# Shaping a nanobody against a Mycolicibacterium helix-turn-helix protein

Our target is a helix-turn-helix domain protein from Mycolicibacterium. The site combines short strands and their connecting loop with a neighboring, largely helical surface.

Here is the target: MENTRVDEAAAYFADRLRTLMGGHLAVQPRTGRQRRVTPLSVHRMLQVEHPDLKLSQTQWYRYCNGVASPRLNEVCAVADIFGVTPSYFVRDTHPH

And here is the starting nanobody: QVQLVESGGGLVQAGDSLRLSCAASGRTFSKYEAGWFRQAPGKERERVASISPSGGSTDYADSVKGRFTISRDNAKRTLYLQMNTLKPEDTAVYYCAAGRAGLYGYWGQGTQVTVSS

Folding the sequences together gives this model.
């Protein structure tokens, strides 16, 4: 099966994640060493903090690239890692 | 979500002490690890000290060990940095920060500390 249409929800998640990664600083506790937040480092944190998620690296990169939509529990887990509400990753379509 | 506001910076002489405070807003401050970072002109921001959500574990940069003490009061939603035996090389803008799992995404505006010789 081919999915050639860009899923707006998938693209929105990927864009929001990219913004969070760019706005956060990863700091190793004991050394204070600072590192950029990368898709790989977030995946490693998900495996530690949310081991029941069973999210493969391949599928994670698909979410990061906006070519697949994460499941709701996966959105919640990512939000937990960054300390934001899950709504950060969900497009607000409600008129203001 | 957490908003952070630093206070207590100023101009002091080498050997002096200074106490920085960081007021946190939001109900969830106690769920975040927190830390103090500093940035001197022309240098990269560096971690000075960090503290676990409960306050039970701390870490310090080697350059400040034995001189600086980080603490927190979760009931008052406040983070502190006690800076003793200040040196001119401690001159920097000091930032309060909070995050989870080693990711610091909430930052204050910074407070200037200047240590003259």
């Amino acid at each position: 099966m081919e999915n050639t249409r860009v899923d707006e929800a998938a693209a929105y998640f990927a864009d929001r994640l990219r913004t969070l990664m760019g706005g956060h600083l990863a700091v190793q506790p004991r050394t204070g060493r600072q590192r950029r937040v990368t898709p790989l480092s977030v995946h490693r944190m998900l495996q530690v903090e949310h081991p029941d998620l069973k999210l493969s690296q391949t599928q994670w990169y698909r979410y990061c690239n906006g070519v697949a939509s994460p499941r709701l529990n996966e959105v919640c887990a990512v939000a937990d890692i960054f300390g934001v509400t899950p709504s950060y990753f969900v497009r607000d379509t409600h008129p203001h | 979500q957490v908003q952070l506001v630093e206070s207590g910076g100023g101009l002091v002489q080498a050997g002096d002490s200074l106490r920085l405070s960081c007021a946190a807003s939001g109900r969830t401050f106690s769920k975040y690890e927190a830390g103090w970072f500093r940035q001197a002109p022309g240098k990269e921001r560096e971690r000075v000290a960090s503290i676990s959500p409960s306050g039970g574990s701390t870490d310090y940069a080697d350059s400040v060990k034995g001189r600086f003490t980080i603490s927190r009061d979760n009931a008052k939603r406040t983070l502190y940095l006690q800076m003793n035996t200040l040196k001119p090389e401690d001159t920097a803008v000091y930032y309060c920060a909070a995050g989870r799992a080693g990711l610091y995404g909430y930052w204050g505006q910074g407070t200037q500390v200047t240590v003259s010789s």

Every structure and binding effect we discuss is predicted by computation, not measured in a laboratory. Numbering runs sequentially along each chain, without an antibody scheme. All mutations are in the binder, and each design is built on and compared with the best so far, which we call the incumbent.

## 1. Tyr104→Leu

We begin in CDR3, where Tyr104 rests against the target's Val27 and shares a backbone hydrogen bond with its Leu25. With leucine here, the modelled interaction gets weaker, so we keep the starting design.

No reliable binding arrangement emerges. Leucine has the same backbone groups, which suggests that the broad aromatic side chain matters.

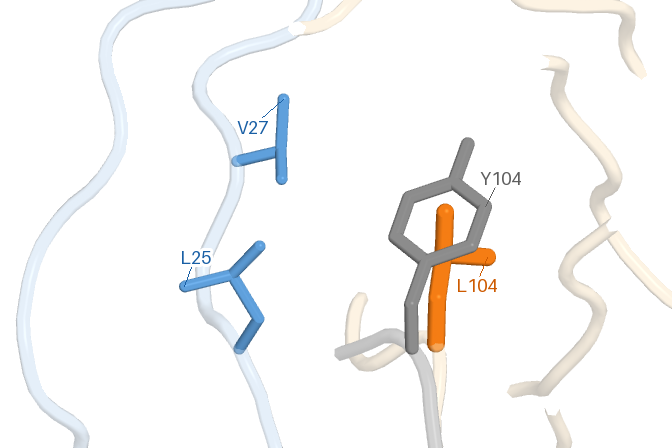
Tyr104→Leu laid onto the earlier pose near target Leu25 and Val27, with the old side chain gray, the new one orange and target residues blue. Dashes in these pictures mark polar contacts in a single prediction; the text goes by what most predictions agree on, which may be fewer bonds.

## 2. Tyr106→Trp

Further along CDR3, Tyr106 hydrogen-bonds to the backbone of target Gly83. Tryptophan is predicted to boost binding, and this design becomes the incumbent.

The hydrogen bond gives way to contacts with target His24 and Val84. The larger ring system probably buries enough surface to repay that loss.

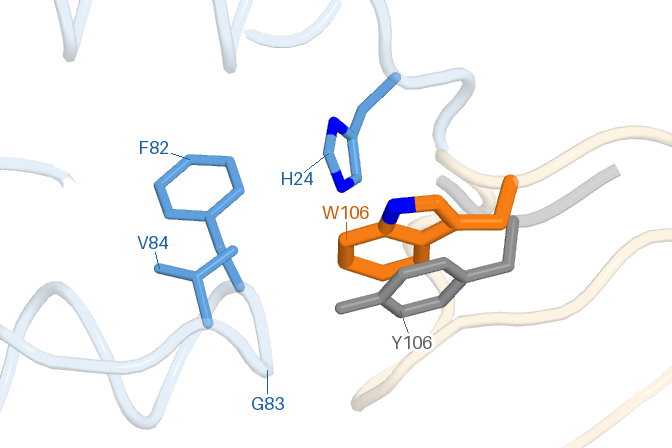
Tyr106→Trp with target His24, Phe82, Gly83 and Val84.

## 3. Gly105→Ser

Next door, Gly105 only grazes target Gly23 and His24. The serine design is expected to be a much weaker binder, and glycine stays.

The nanobody cannot be placed with confidence. Perhaps there is no room for a side chain, or the loop needs backbone angles that only glycine adopts easily.

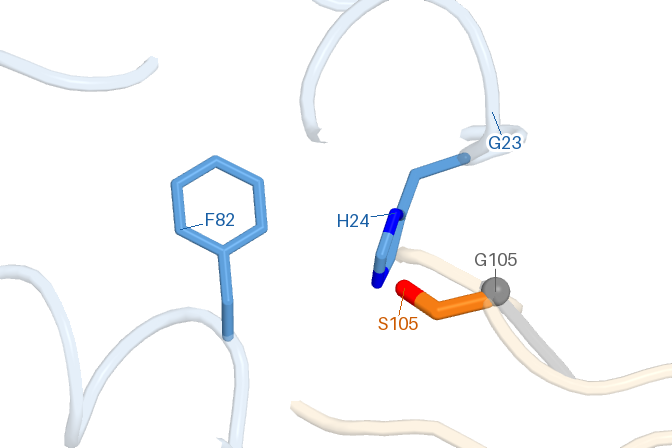
Gly105→Ser laid onto the earlier pose, with target Gly23, His24 and Phe82.

## 4. Gly102→Ser

Now consider the same substitution at CDR3's Gly102, whose backbone hydrogen-bonds to that of target Val27. Predicted binding is essentially unchanged, and the incumbent stands.

Serine preserves the bond and adds a contact with target Pro29. A small side chain apparently fits here without contributing much.

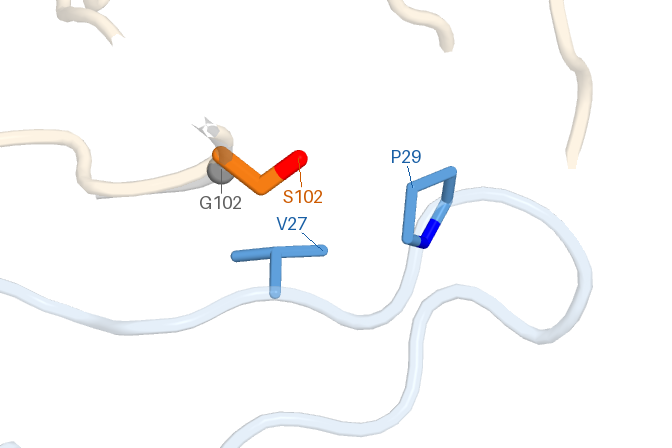
Gly102→Ser with target Val27 and Pro29.

## 5. Leu103→Phe and Gly105→Leu

In CDR3, Leu103 nestles among the target's hydrophobic Ala26, Met45 and Phe82, while Gly105 skims target Gly23 and His24. When both grow, the modelled interaction gets far weaker, and neither mutation is kept.

We have no trustworthy complex to inspect. Crowding is plausible, but since even serine is poorly tolerated at position 105, we cannot judge the phenylalanine separately.

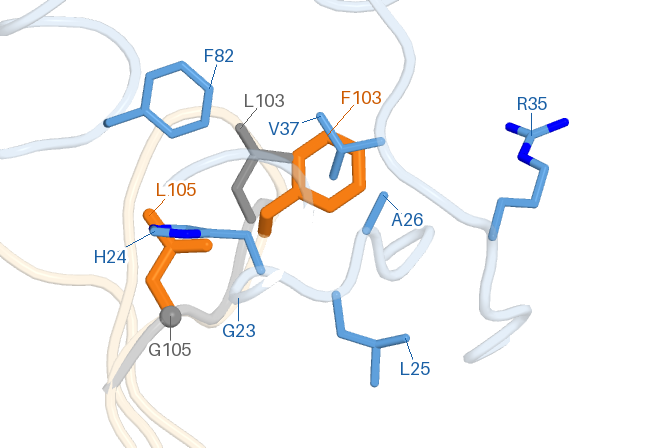
Leu103→Phe and Gly105→Leu laid onto the earlier pose, with target residues including Gly23, His24, Ala26 and Phe82.

## 6. Tyr32→Phe and Gly102→Tyr

Tyr32, in CDR1, touches target Gly83 and hydrogen-bonds to its backbone. Gly102 pairs with the backbone of target Val27. Together, these mutations are predicted to diminish binding, so we leave them behind.

Phe32 still touches target Gly83 but, lacking a hydroxyl, loses the bond. Tyr102 keeps its backbone pairing and reaches target Pro29. The cost could come from the missing hydroxyl, the added bulk or both.

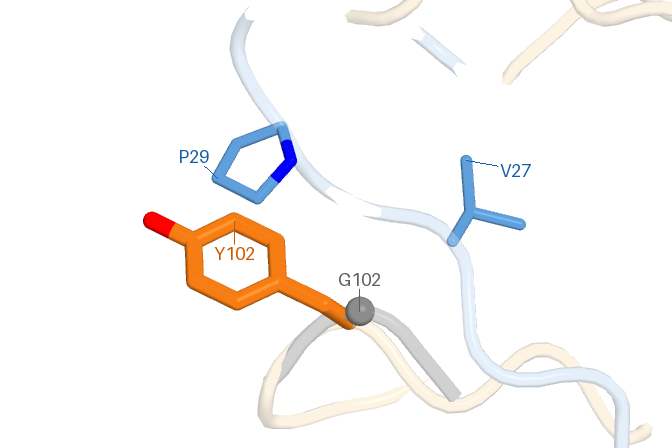
Gly102→Tyr with target Val27 and Pro29.

## 7. Tyr32→Leu and Asp59→Trp

Here Tyr32, bonded to target Gly83, changes alongside CDR2's Asp59, which lies against target Pro29. The result is expected to be a far weaker binder, and the incumbent holds.

No dependable placement is found. Leucine cannot supply tyrosine's hydroxyl, and tryptophan may crowd the target's loop, but we cannot separate these possibilities.

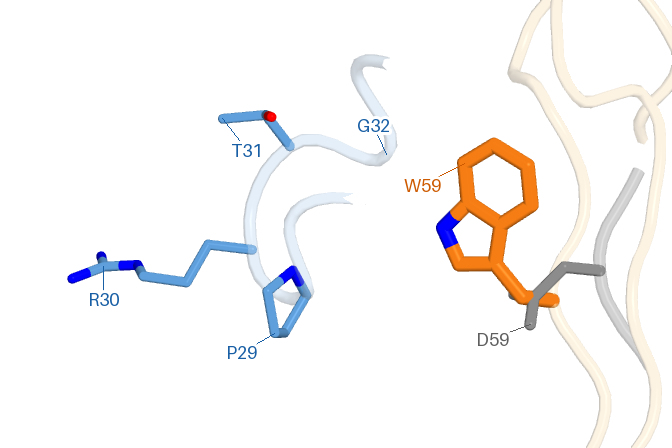
Asp59→Trp with target Pro29, Arg30, Thr31 and Gly32.

## 8. Ala101→Tyr and Gly102→Ser

Back in CDR3, Ala101 just brushes target Met45, and Gly102 makes its backbone bond to target Val27. The modelled interaction gets much stronger, and both mutations enter the incumbent.

Tyr101 lies against target Met45, Glu49, Asp80 and Ile81 and hydrogen-bonds to that aspartate. Ser102 keeps the backbone bond and meets target Pro29, while the binder's Arg100 gains contact with target Gly83. Because serine alone makes little difference, tyrosine is the likely source of the gain, at least with serine beside it. Its ring and hydroxyl seem well matched to this partly hydrophobic, partly acidic patch.

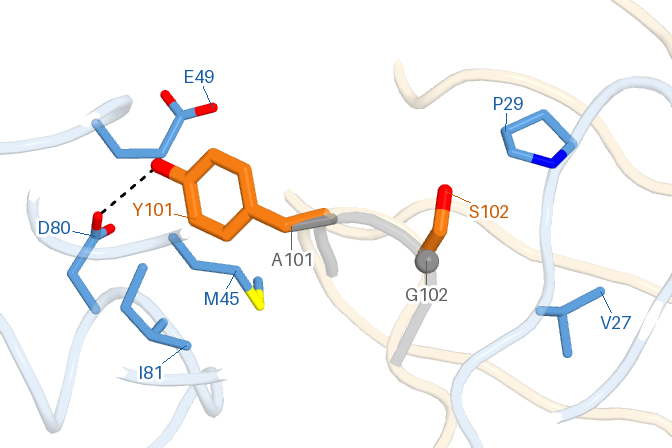
Ala101→Tyr and Gly102→Ser with target Val27, Pro29, Met45, Glu49, Asp80 and Ile81.

## 9. Ser102→Leu

Our new Ser102 bonds to target Val27 and touches target Pro29. Replacing it with leucine is predicted to diminish binding, so serine remains.

Leucine retains both interactions, but look at its surroundings. The binder's Arg47 loses its contact with target Val27 and its hydrogen bond to target Pro29, and the binder's Asp59 also leaves that proline. The bulkier side chain may push the target's loop away from them.

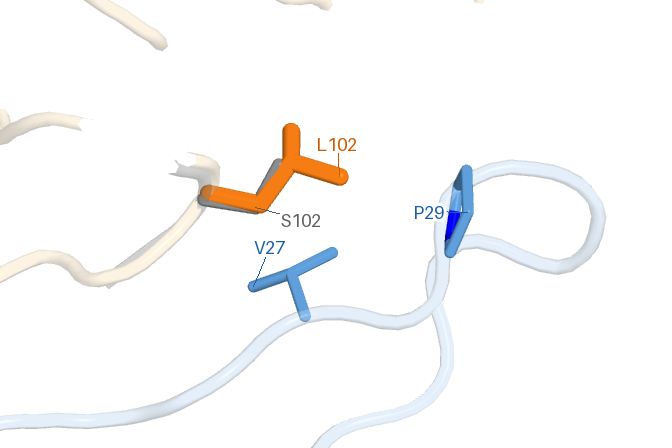
Ser102→Leu with target Val27 and Pro29.

## 10. Tyr104→Val

We return to Tyr104, which covers target Val27 and pairs with the backbone of target Leu25. With valine, the design is expected to be a much weaker binder and is set aside.

Its position on the target is too uncertain to read contacts from. As with leucine, an aliphatic side chain seems a poor substitute for the ring.

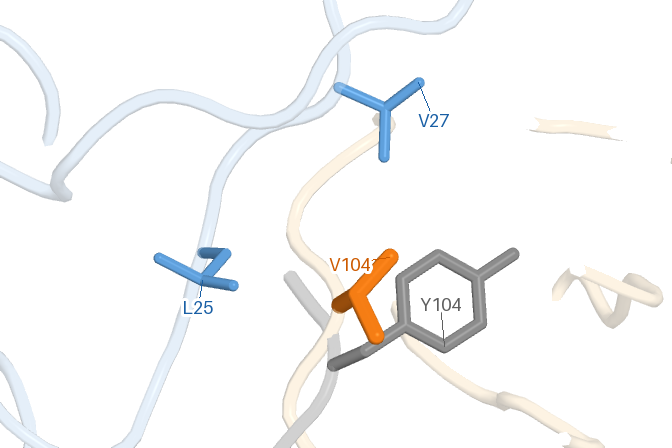
Tyr104→Val with target Leu25 and Val27.

## 11. Asp59→Thr

In CDR2, Asp59 leans on target Pro29. Threonine leaves the modelled interaction about as strong as before and is not carried forward.

Thr59 scarcely reaches the proline. Elsewhere, the binder's Leu103 gains contacts with target His24, Val37 and Ile81, while the binder's Arg47 loses target Gly32. These shifts may cancel, and the negative charge at position 59 appears dispensable.

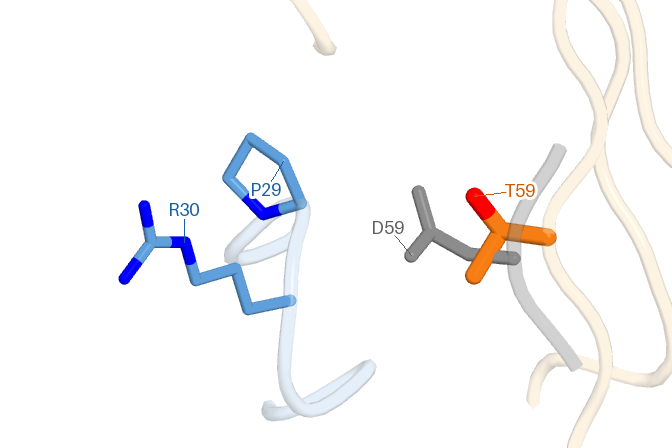
Asp59→Thr with target Pro29 and Arg30.

## 12. Arg100→Val and Ser102→Asp

CDR3's Arg100 forms a salt bridge with target Asp80, hydrogen-bonds to its backbone and touches target Gly83. Ser102 engages target Val27 and Pro29. This pair of mutations is predicted to diminish binding sharply, and we keep neither.

The prediction settles on no convincing complex. Losing the salt bridge could be responsible, as could placing a charge beside nonpolar residues.

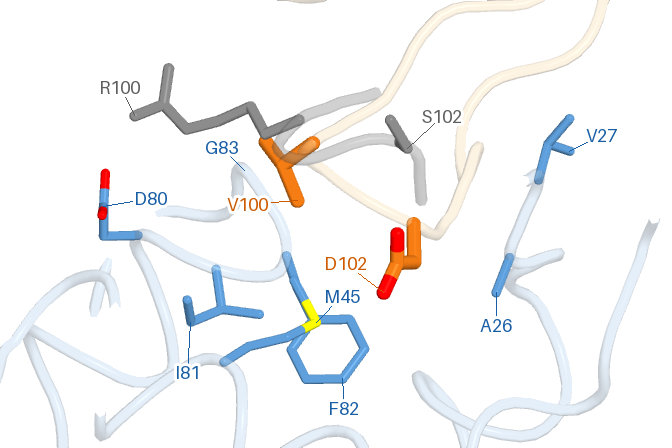
Arg100→Val and Ser102→Asp laid onto the earlier pose, with target residues including Val27, Asp80 and Gly83.

## 13. Tyr104→Leu

This mutation comes up again, now in a binder carrying Tyr101, Ser102 and Trp106. Tyr104 still bonds to target Leu25 and rests on target Val27. The modelled interaction gets far weaker, so tyrosine stays.

This time we can see leucine keeping both local interactions. However, the binder's Gln1, Tyr32 and Arg47 lose their packing against target Val84, Gly83 and Val27, respectively. The aromatic ring may therefore help seat the whole nanobody.

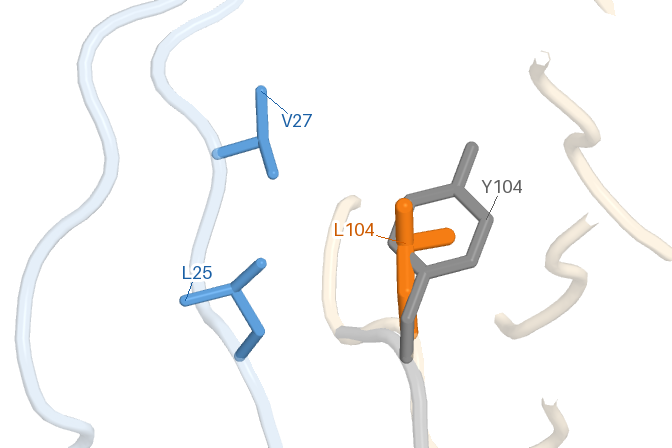
Tyr104→Leu with target Leu25 and Val27.

## 14. Glu33→Asp

Glu33, in CDR1, has no consistent contact with the target. Shortening it to aspartate is predicted to boost binding, giving us a new incumbent.

Asp33 makes no stable contact either, and the binder's Arg100 loses its hydrogen bond to the backbone of target Asp80. The contacts do not explain this gain, though an indirect effect on the binder's loops is possible.

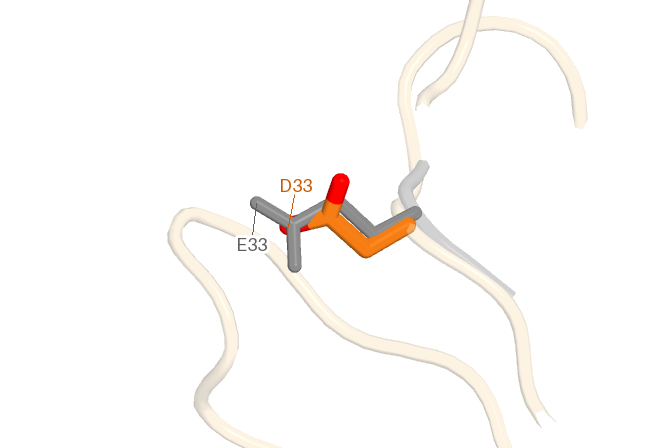
Glu33→Asp, with no target residue near enough to be drawn.

## 15. Tyr101→Val and Trp106→Tyr

Tyr101 spans target Met45, Glu49, Asp80 and Ile81, with a hydrogen bond to the aspartate. Trp106 now covers target His24, Phe82, Gly83 and Val84. With both made smaller, the design is expected to be a far weaker binder, and the incumbent remains.

Val101 reaches only target Glu49. Tyr106 hydrogen-bonds to the backbone of target Phe82 and Gly83, and the binder's Arg100 regains its bond to the backbone of target Asp80. These bonds apparently cannot replace the lost aromatic coverage, although we cannot apportion the cost between the mutations.

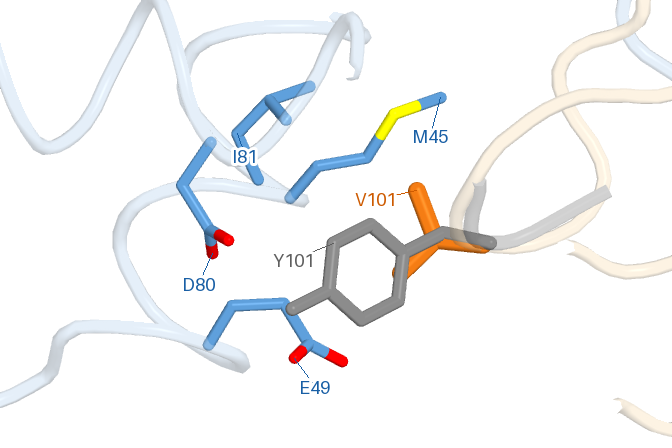
Tyr101→Val with target Met45, Glu49, Asp80 and Ile81.

## 16. Tyr101→Leu and Tyr104→Leu

Tyr101 occupies the helical patch around target Met45 and Asp80, while Tyr104 lies along target Leu25 and Val27. With leucine at both positions, the modelled interaction gets much weaker, and neither mutation is adopted.

No credible binding geometry is obtained. Leucine at position 104 is already unfavorable alone, so we learn little about leucine at 101.

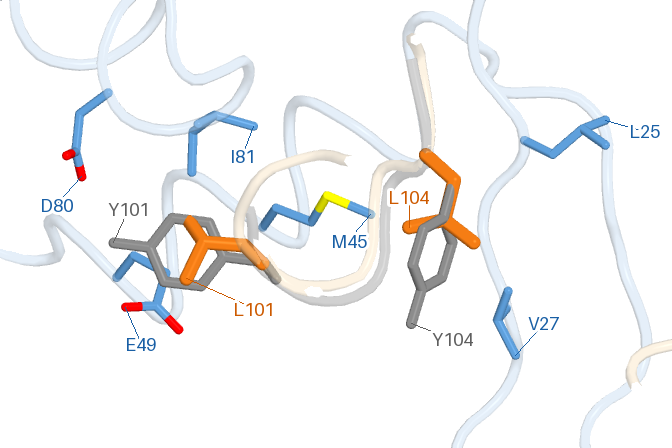
Tyr101→Leu and Tyr104→Leu laid onto the earlier pose, with target Leu25, Val27, Met45, Glu49, Asp80 and Ile81.

## What this target wants from a binder

The best overall is design 14, carrying Glu33→Asp, Ala101→Tyr, Gly102→Ser and Tyr106→Trp. It is expected to be a much stronger binder than our starting nanobody, and its interface is predicted with confidence.

Here is its sequence: QVQLVESGGGLVQAGDSLRLSCAASGRTFSKYDAGWFRQAPGKERERVASISPSGGSTDYADSVKGRFTISRDNAKRTLYLQMNTLKPEDTAVYYCAAGRYSLYGWWGQGTQVTVSS

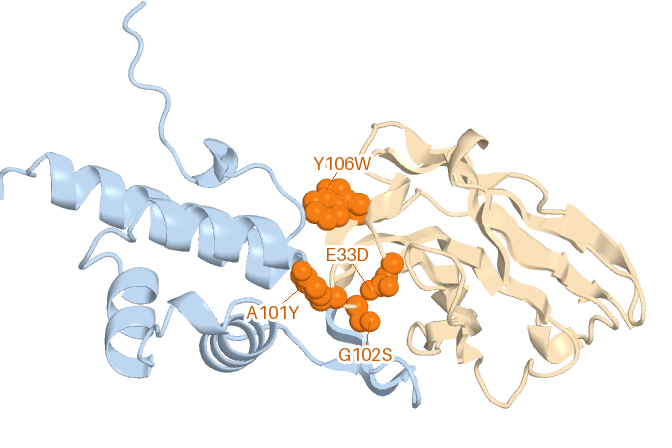
The whole final complex, with the target pale blue, the binder pale orange and side chains that differ from the start as orange spheres.

The predictions favor a CDR3 that pairs its backbone with the target's Leu25 and Val27 and spreads aromatic side chains across the site. That means tyrosine at binder position 101 for the helical patch, tyrosine at 104 over target Val27, and tryptophan at 106 against target His24 and Val84. They also favor glycine at 105, a small residue at 102 and, for unclear reasons, aspartate at 33.

Around this core, the binder retains Leu103 in a hydrophobic patch, Arg100 in a salt bridge and Tyr32 in a hydrogen bond, although none is mutated alone. Its framework residues Phe37, Arg45, Arg47 and Trp107 support the target's strands and loop, and position 59 accepts threonine as well as aspartate.

The predictions discourage replacing the binder's Tyr104 with an aliphatic residue, adding bulk at 102, giving 105 a side chain, or shrinking the aromatics at 101 and 106 together, even when new hydrogen bonds appear in exchange.